Nanobody design against DnaJ homolog subfamily C member 21 from Rhabditida

Target sequence: MLLTFICSPNTFFLFEKYHRGGFEPKMTRREAAMILGLPATAKPNRIKEAHKRIMIANHPDRGGSPYLAAKINEAKDLLESSKS

Starting nanobody (the binder), numbered sequentially rather than by an antibody scheme: QVQLVETGGGLVQAGGSLRLSCVASGGNFSILISGWFRQAPGKERDFVAGIFVNVGRTYYQDSVKGRFTISRDNAKNTVYLQMNSLKPEDTAVYYCKAIVRDLDDLDYIYDVWGRGTLVTVSS

Modelled complex:
């Protein structure tokens, strides 16, 4: 939201993430799709394939991060959760 | 092929600051995830900070929270690490990593590492 309406992309970077007490906002379905590089309407098989490829790229054997792996998994789980 | 080049390393006194840059180039790609890792002498490579480039969400190793800030400039395909209040234990080679999508083959997602930049913090 803030990236699209407040200022130019370059100016927005001055508001880069600044932790206050260590709390993180909850991930939304839109954010989960963007994390996996998918449209919000992605079908389940596309979600599984994107997640698999990103997890391979972030695998510990390739120097991947457990911090990032947890968030990549959270994104997949959120997109695969029931929806109407 | 995508290449990552780190710059900004050097020698700095304890309590000082440095800003590292990681520039991605060489091909038709989008960055999904980028991050900084470091390897101190005799240690394994360790996660420092990461960013989900499309959403701007950031994550930090506990030991650097409040001192380091990861950021990005998508127009320049650049990820930064602002390091403040540096301590001798921050001395390491800092590596940039990116997970990218090939825009000429949208099913192809891969990781790439930079060659590293040395940060030395003297007491």
């Amino acid at each position: 939201m803030l990236l699209t309406f407040i200022c130019s992309p370059n100016t927005f970077f001055l508001f880069e993430k600044y932790h206050r007490g260590g709390f993180e906002p909850k991930m939304t379905r839109r954010e989960a799709a963007m994390i996996l590089g998918l449209p919000a309407t992605a079908k389940p098989n596309r979600i599984k394939e994107a997640h698999k490829r990103i997890m391979i790229a972030n695998h510990p054997d390739r120097g991947g991060s457990p911090y990032l792996a947890a968030k990549i998994n959270e994104a997949k789980d959120l997109l695969e959760s029931s929806k109407s | 092929q995508v290449q990552l080049v780190e710059t900004g390393g050097g020698l700095v006194q304890a309590g000082g600051s440095l800003r590292l840059s990681c520039v991605a180039s060489g091909g038709n790609f989008s960055i999904l995830i980028s991050g900084w890792f470091r390897q101190a002498p005799g240690k394994e490579r360790d996660f420092v900070a990461g960013i989900f480039v499309n959403v701007g969400r950031t994550y930090y190793q506990d030991s650097v929270k409040g001192r380091f800030t990861i950021s990005r400039d998508n127009a320049k395909n650049t990820v930064y690490l602002q390091m403040n209040s540096l301590k001798p234990e921050d001395t390491a080679v800092y590596y940039c990593k990116a997970i990218v999508r090939d825009l000429d083959d949208l099913d192809y997602i891969y990781d790439v590492w930079g060659r590293g930049t040395l940060v030395t913090v003297s007491s």

Every structure and outcome here is a computational prediction, untested by experiment.

1. F52Y+R57K alters the binder's CDR2. F52 rests against target I35, L68, K71 and I72, while R57 forms a salt bridge with target E31 and hydrogen-bonds to the backbone of P25 and K26. Predicted affinity falls, and both changes are dropped. The model cannot place this mutant reliably. A hydroxyl may suit the greasy patch poorly, or lysine may fail to reproduce arginine's hydrogen bonds.

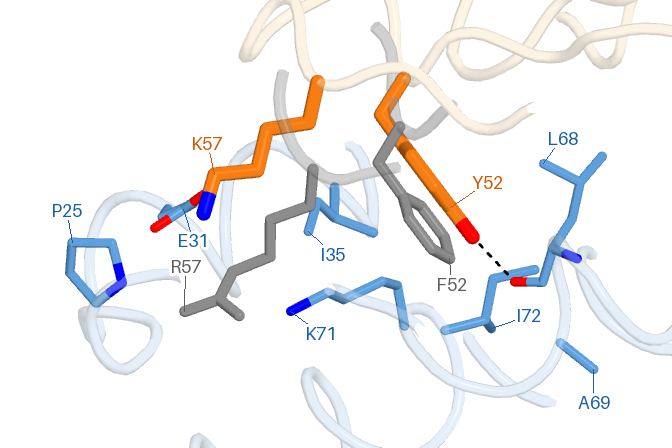
F52Y+R57K near target P25, E31, I35, L68, K71 and I72, with old side chains gray, new ones orange and target residues blue. In every panel, a dashed line is a polar contact in that particular model; the text follows the consensus of the predictions, so the two can differ.

2. V55H replaces a CDR2 valine nestled against target E31, M34 and I35. The mutant underperforms in silico and is set aside. No trustworthy pose emerges, but a larger, polar ring plausibly fits this spot less well than valine.

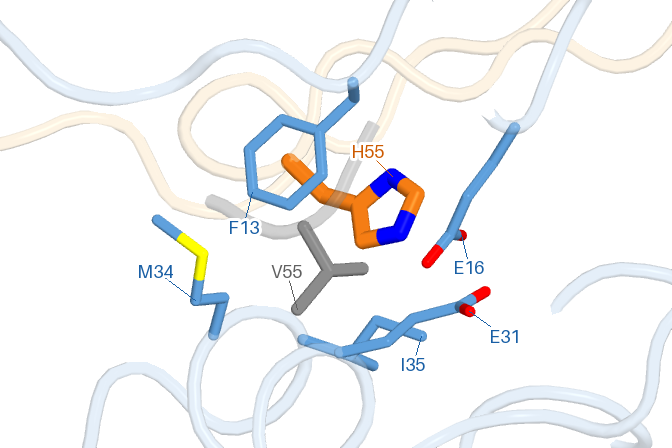
V55H with target E31, M34 and I35.

3. I51K+N54L changes two CDR2 residues: I51 has no stable target contact, while N54 touches target M34 and hydrogen-bonds to its backbone. Predicted binding is essentially unchanged, and neither change is kept. K51 makes no lasting contact, and L54 still touches M34 without the hydrogen bond, which may therefore be dispensable. Elsewhere, binder D107 loses its salt bridge to target R46.

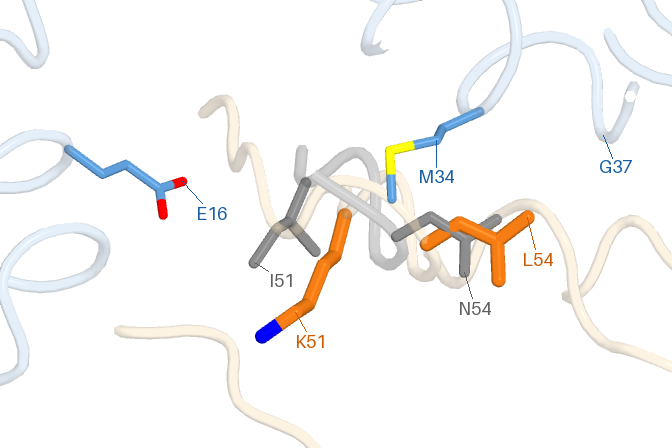
I51K+N54L near target E16, M34 and G37.

4. S30R+N54F pairs a change at CDR1's S30, which does not engage the target, with another replacement of the asparagine bonded to target M34. The pair is predicted to boost binding, making this the best design so far. F54 lies against M34 without a hydrogen bond, and R30 finds no steady partner. An aromatic ring can pack well with methionine, but either change could be responsible.

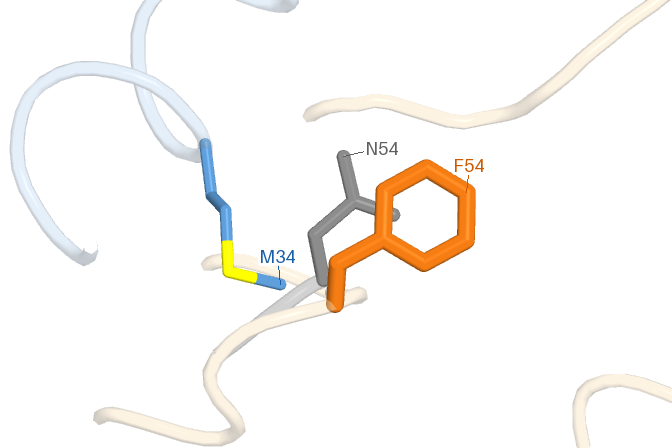
N54F beside target M34.

5. F52V+R101G shrinks two binder side chains: F52, on the patch around target I35 and L68, and CDR3's R101, hydrogen-bonded to the backbone of target G37. Predicted affinity falls sharply, so the mutant is discarded. Its pose is uncertain. Valine probably leaves the patch underfilled, though glycine could also loosen CDR3.

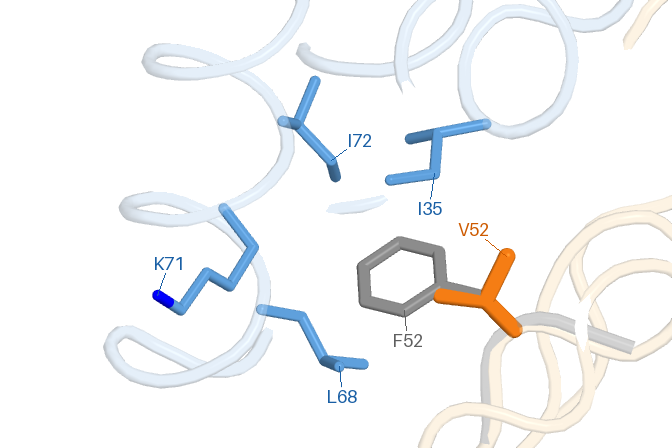
F52V, laid onto the earlier design's pose, with target I35, L68, K71 and I72.

6. Y59E+R101I replaces CDR2's Y59, which leans on target K71, and the arginine bonded to target G37. This mutant outperforms the best design so far in silico and takes its place. E59 touches target Y67, L68 and K71, while I101 only grazes G37, so that hydrogen bond appears expendable. Glutamate may complement K71's positive charge, although E59 also sits near target E24, and binder R57 now approaches K71, both like-charge pairings.

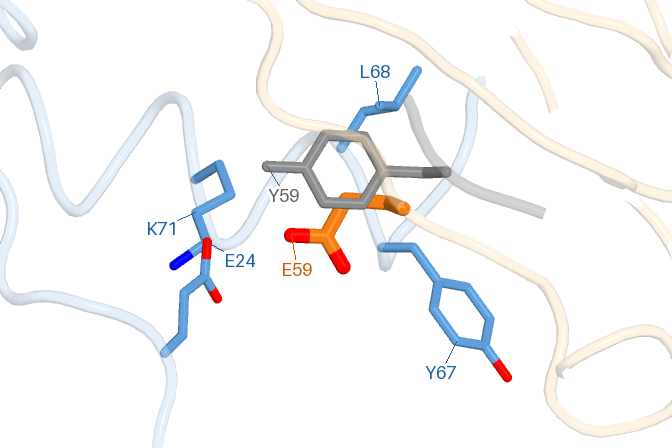
Y59E among target E24, Y67, L68 and K71.

7. F54N restores the binder's original asparagine in place of the ring touching target M34. Predicted affinity rises, and the change is kept. N54 retains the contact and regains the backbone hydrogen bond. This suggests that mutant 4 owed its gain to S30R, although the surrounding sequence has since changed.

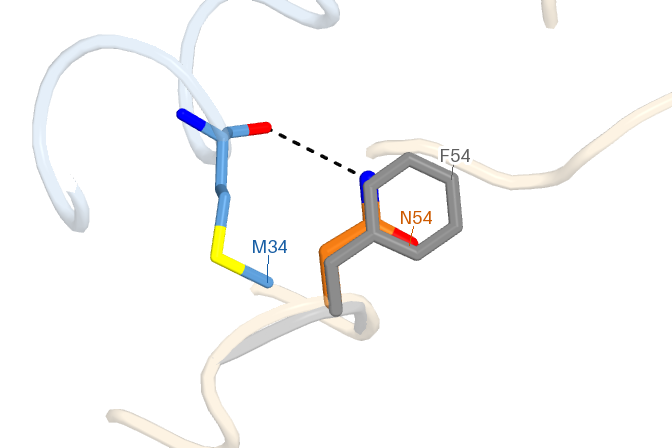
F54N beside target M34.

8. I31R+Y108N changes CDR1's I31, which has no regular target contact, and CDR3's Y108, which just brushes target R53. Together they are predicted to improve binding, and both carry forward. Neither new residue holds a target contact, and binder N54 and W113 lose their hydrogen bonds to the backbone of target M34 and R62. The contacts do not explain this gain.

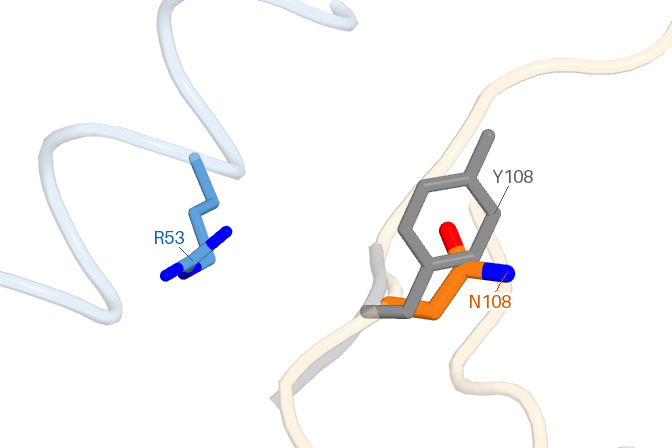
Y108N near target R53.

9. D107R reverses a charge in CDR3. D107 forms a salt bridge with target R46, touches R53 and hydrogen-bonds to it through the binder's backbone. The mutant performs about equally in silico and is not adopted. R107 keeps only the backbone hydrogen bond, suggesting that the salt bridge contributes little.

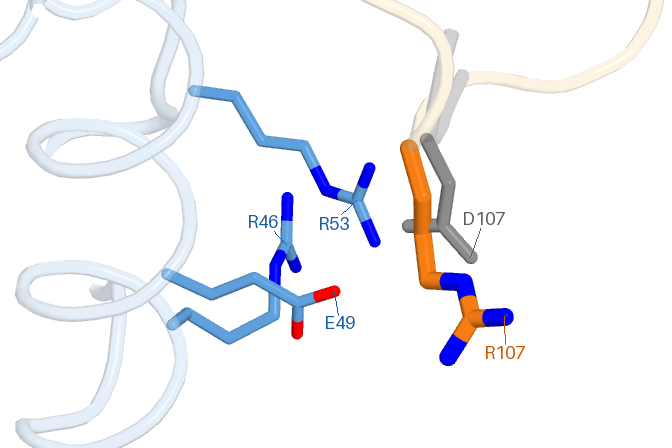
D107R with target R46, E49 and R53.

10. K97S+I99V trims two CDR3 residues. K97 hydrogen-bonds to the backbone of target A57 and R62, and I99 sits against A57 and N58. The pair is predicted to impair binding severely and is dropped. S97 no longer reaches the target, and V99 touches only A57. Binder F37 also loses target S65, and binder E59 loses the salt bridge it has by now formed with target K71. The shorter side chains probably cannot span the gap.

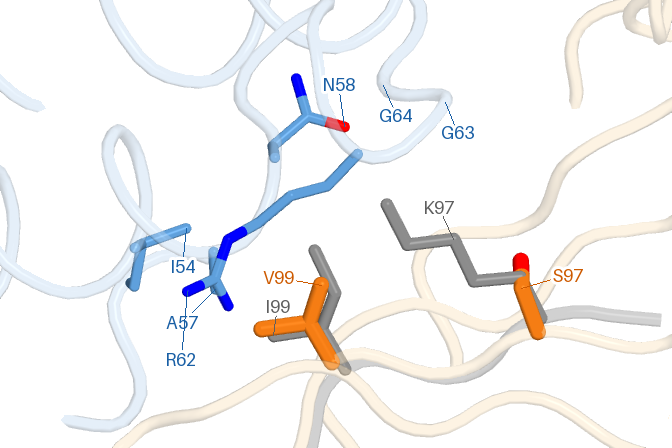
K97S+I99V with target A57, N58, R62 and G63.

11. F52W+Y110N enlarges the binder ring covering target I35, L68, K71 and I72, and replaces a CDR3 tyrosine that skims target A57. The mutant underperforms by a wide margin in silico and is not kept. W52 hydrogen-bonds to the backbone of I35 but loses I72, while N110 still skims A57. Binder I33 loses I72 too, V55 loses I35, and R57 loses its bond to target K26. The bulkier ring may be displacing its neighbors.

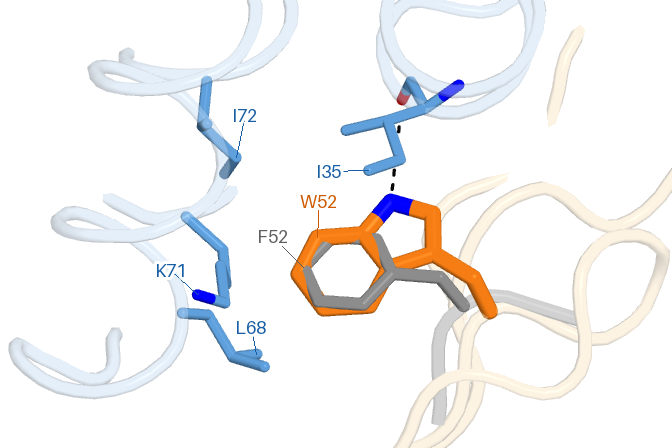
F52W with target I35, L68, K71 and I72.

12. F52Y+E59W alters the same binder phenylalanine along with E59, which touches target Y67 and L68 and pairs with K71. Predicted affinity drops steeply, and neither change survives. Y52 touches target M27, I35 and K71 and bonds to K71's backbone, but leaves L68 and I72. W59 touches L68 and K71 without a salt bridge, and binder F37 loses target G63 and G64. Both the shifted ring and the missing charge could contribute.

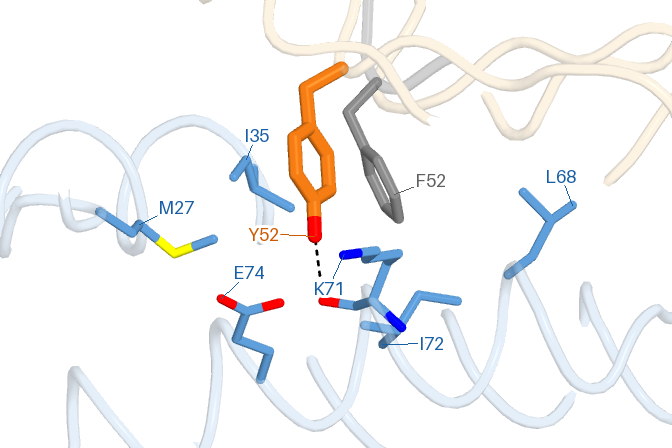
F52Y with target M27, I35, L68, K71 and I72.

13. I99Y+D107F puts aromatic rings into CDR3, where I99 contacts target A57 and N58, and D107 engages target R46 and R53. Predicted affinity rises, and this becomes the best design so far. Y99 keeps isoleucine's contacts, reaches target L68 and hydrogen-bonds to N58. F107 lies along R46 and E49, retaining the backbone bond to R53. Binder K97 and W113 gain bonds to the backbone of target G63 and R62, and I109 reaches target A50. The rings seem to fill the interface better, though their shares are unclear.

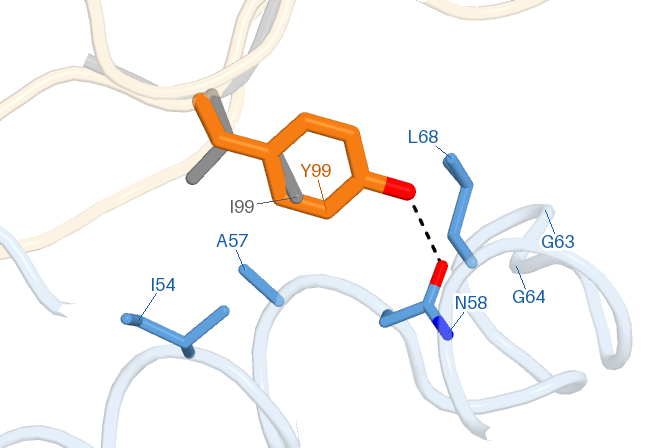
I99Y with target A57, N58 and L68.

14. E59Y+Y99I returns two binder positions to their starting residues, replacing the glutamate paired with target K71 and the tyrosine touching target A57, N58 and L68. The mutant is predicted to diminish binding greatly and is discarded. Y59 makes no steady contact, I99 loses L68 and the bond to N58, and binder Q61 and D62 lose hydrogen bonds to target Y67. At least one of E59 and Y99 evidently matters.

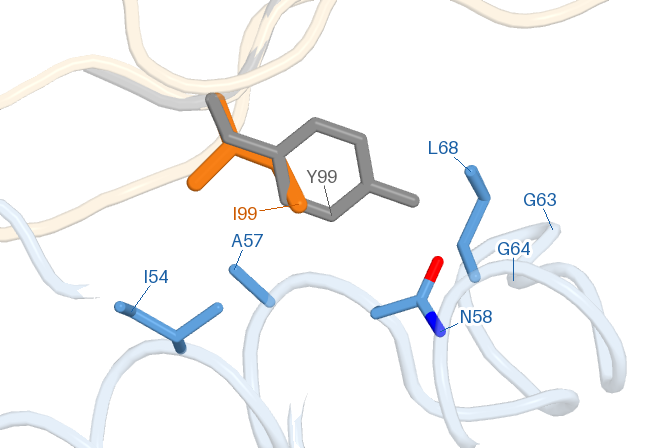
Y99I with target A57, N58 and L68.

15. Y99F+I101F removes the binder hydroxyl near target N58 and replaces the isoleucine that grazes target G37. This mutant strongly underperforms in silico and is set aside. F99 preserves tyrosine's packing but not its hydrogen bond to N58, and F101 has no stable partner. Binder W113 also loses its bond to target R62. The hydroxyl looks valuable, although I101F may share responsibility.

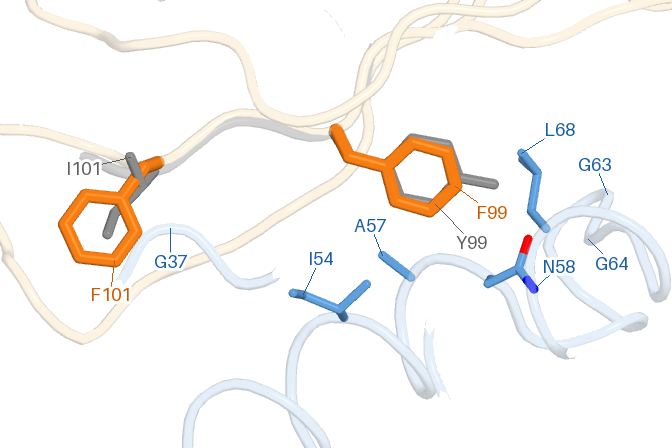
Y99F+I101F with target G37, A57, N58 and L68.

16. E59R+Y99L reverses the binder charge facing target K71 and replaces the ring bonded to target N58. Predicted affinity falls a long way, and both changes are dropped. The model finds no dependable pose. Arginine might repel K71, and leucine can supply neither tyrosine's reach nor its hydrogen bond.

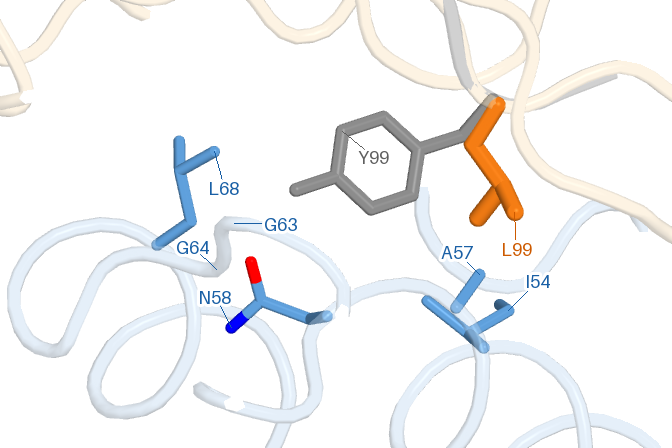
Y99L, laid onto the earlier design's pose, with target A57, N58 and L68.

The best design overall is mutant 13, carrying S30R+I31R+Y59E+I99Y+R101I+D107F+Y108N. It far outperforms the starting nanobody in silico, with a confidently modelled interface.

Final sequence: QVQLVETGGGLVQAGGSLRLSCVASGGNFRRLISGWFRQAPGKERDFVAGIFVNVGRTEYQDSVKGRFTISRDNAKNTVYLQMNSLKPEDTAVYYCKAYVIDLDDLFNIYDVWGRGTLVTVSS

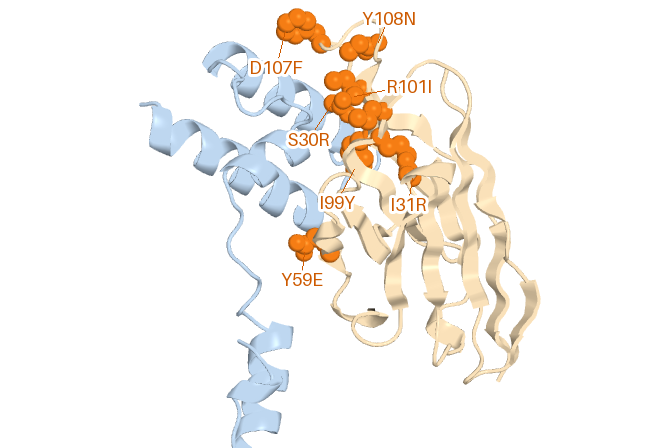
The final complex, with the target pale blue, the binder pale orange and side chains that differ from the start as orange spheres.

Against this target, the predictions favor phenylalanine at binder position 52, covering target I35, L68, K71 and I72, with a compact valine at 55 and asparagine at 54 beside target M34. They favor charged partners nearby: binder R57 for target E24 and E31, and binder E59 for target K71. In CDR3, they favor a long hydrogen-bond donor at 97 for the backbone of target A57, R62 and G63, and tyrosine at 99 to both pack against and bond to target N58. Position 107 tolerates varied side chains. Binder F37 and F47 cover target G63 through L68 and stay unchanged throughout.

The predictions disfavor histidine at binder position 55, resizing the side chain at 52, shortening 97 and 99, and giving up E59 or Y99. Most of these preferences come from paired changes, so the contribution of each residue remains an inference.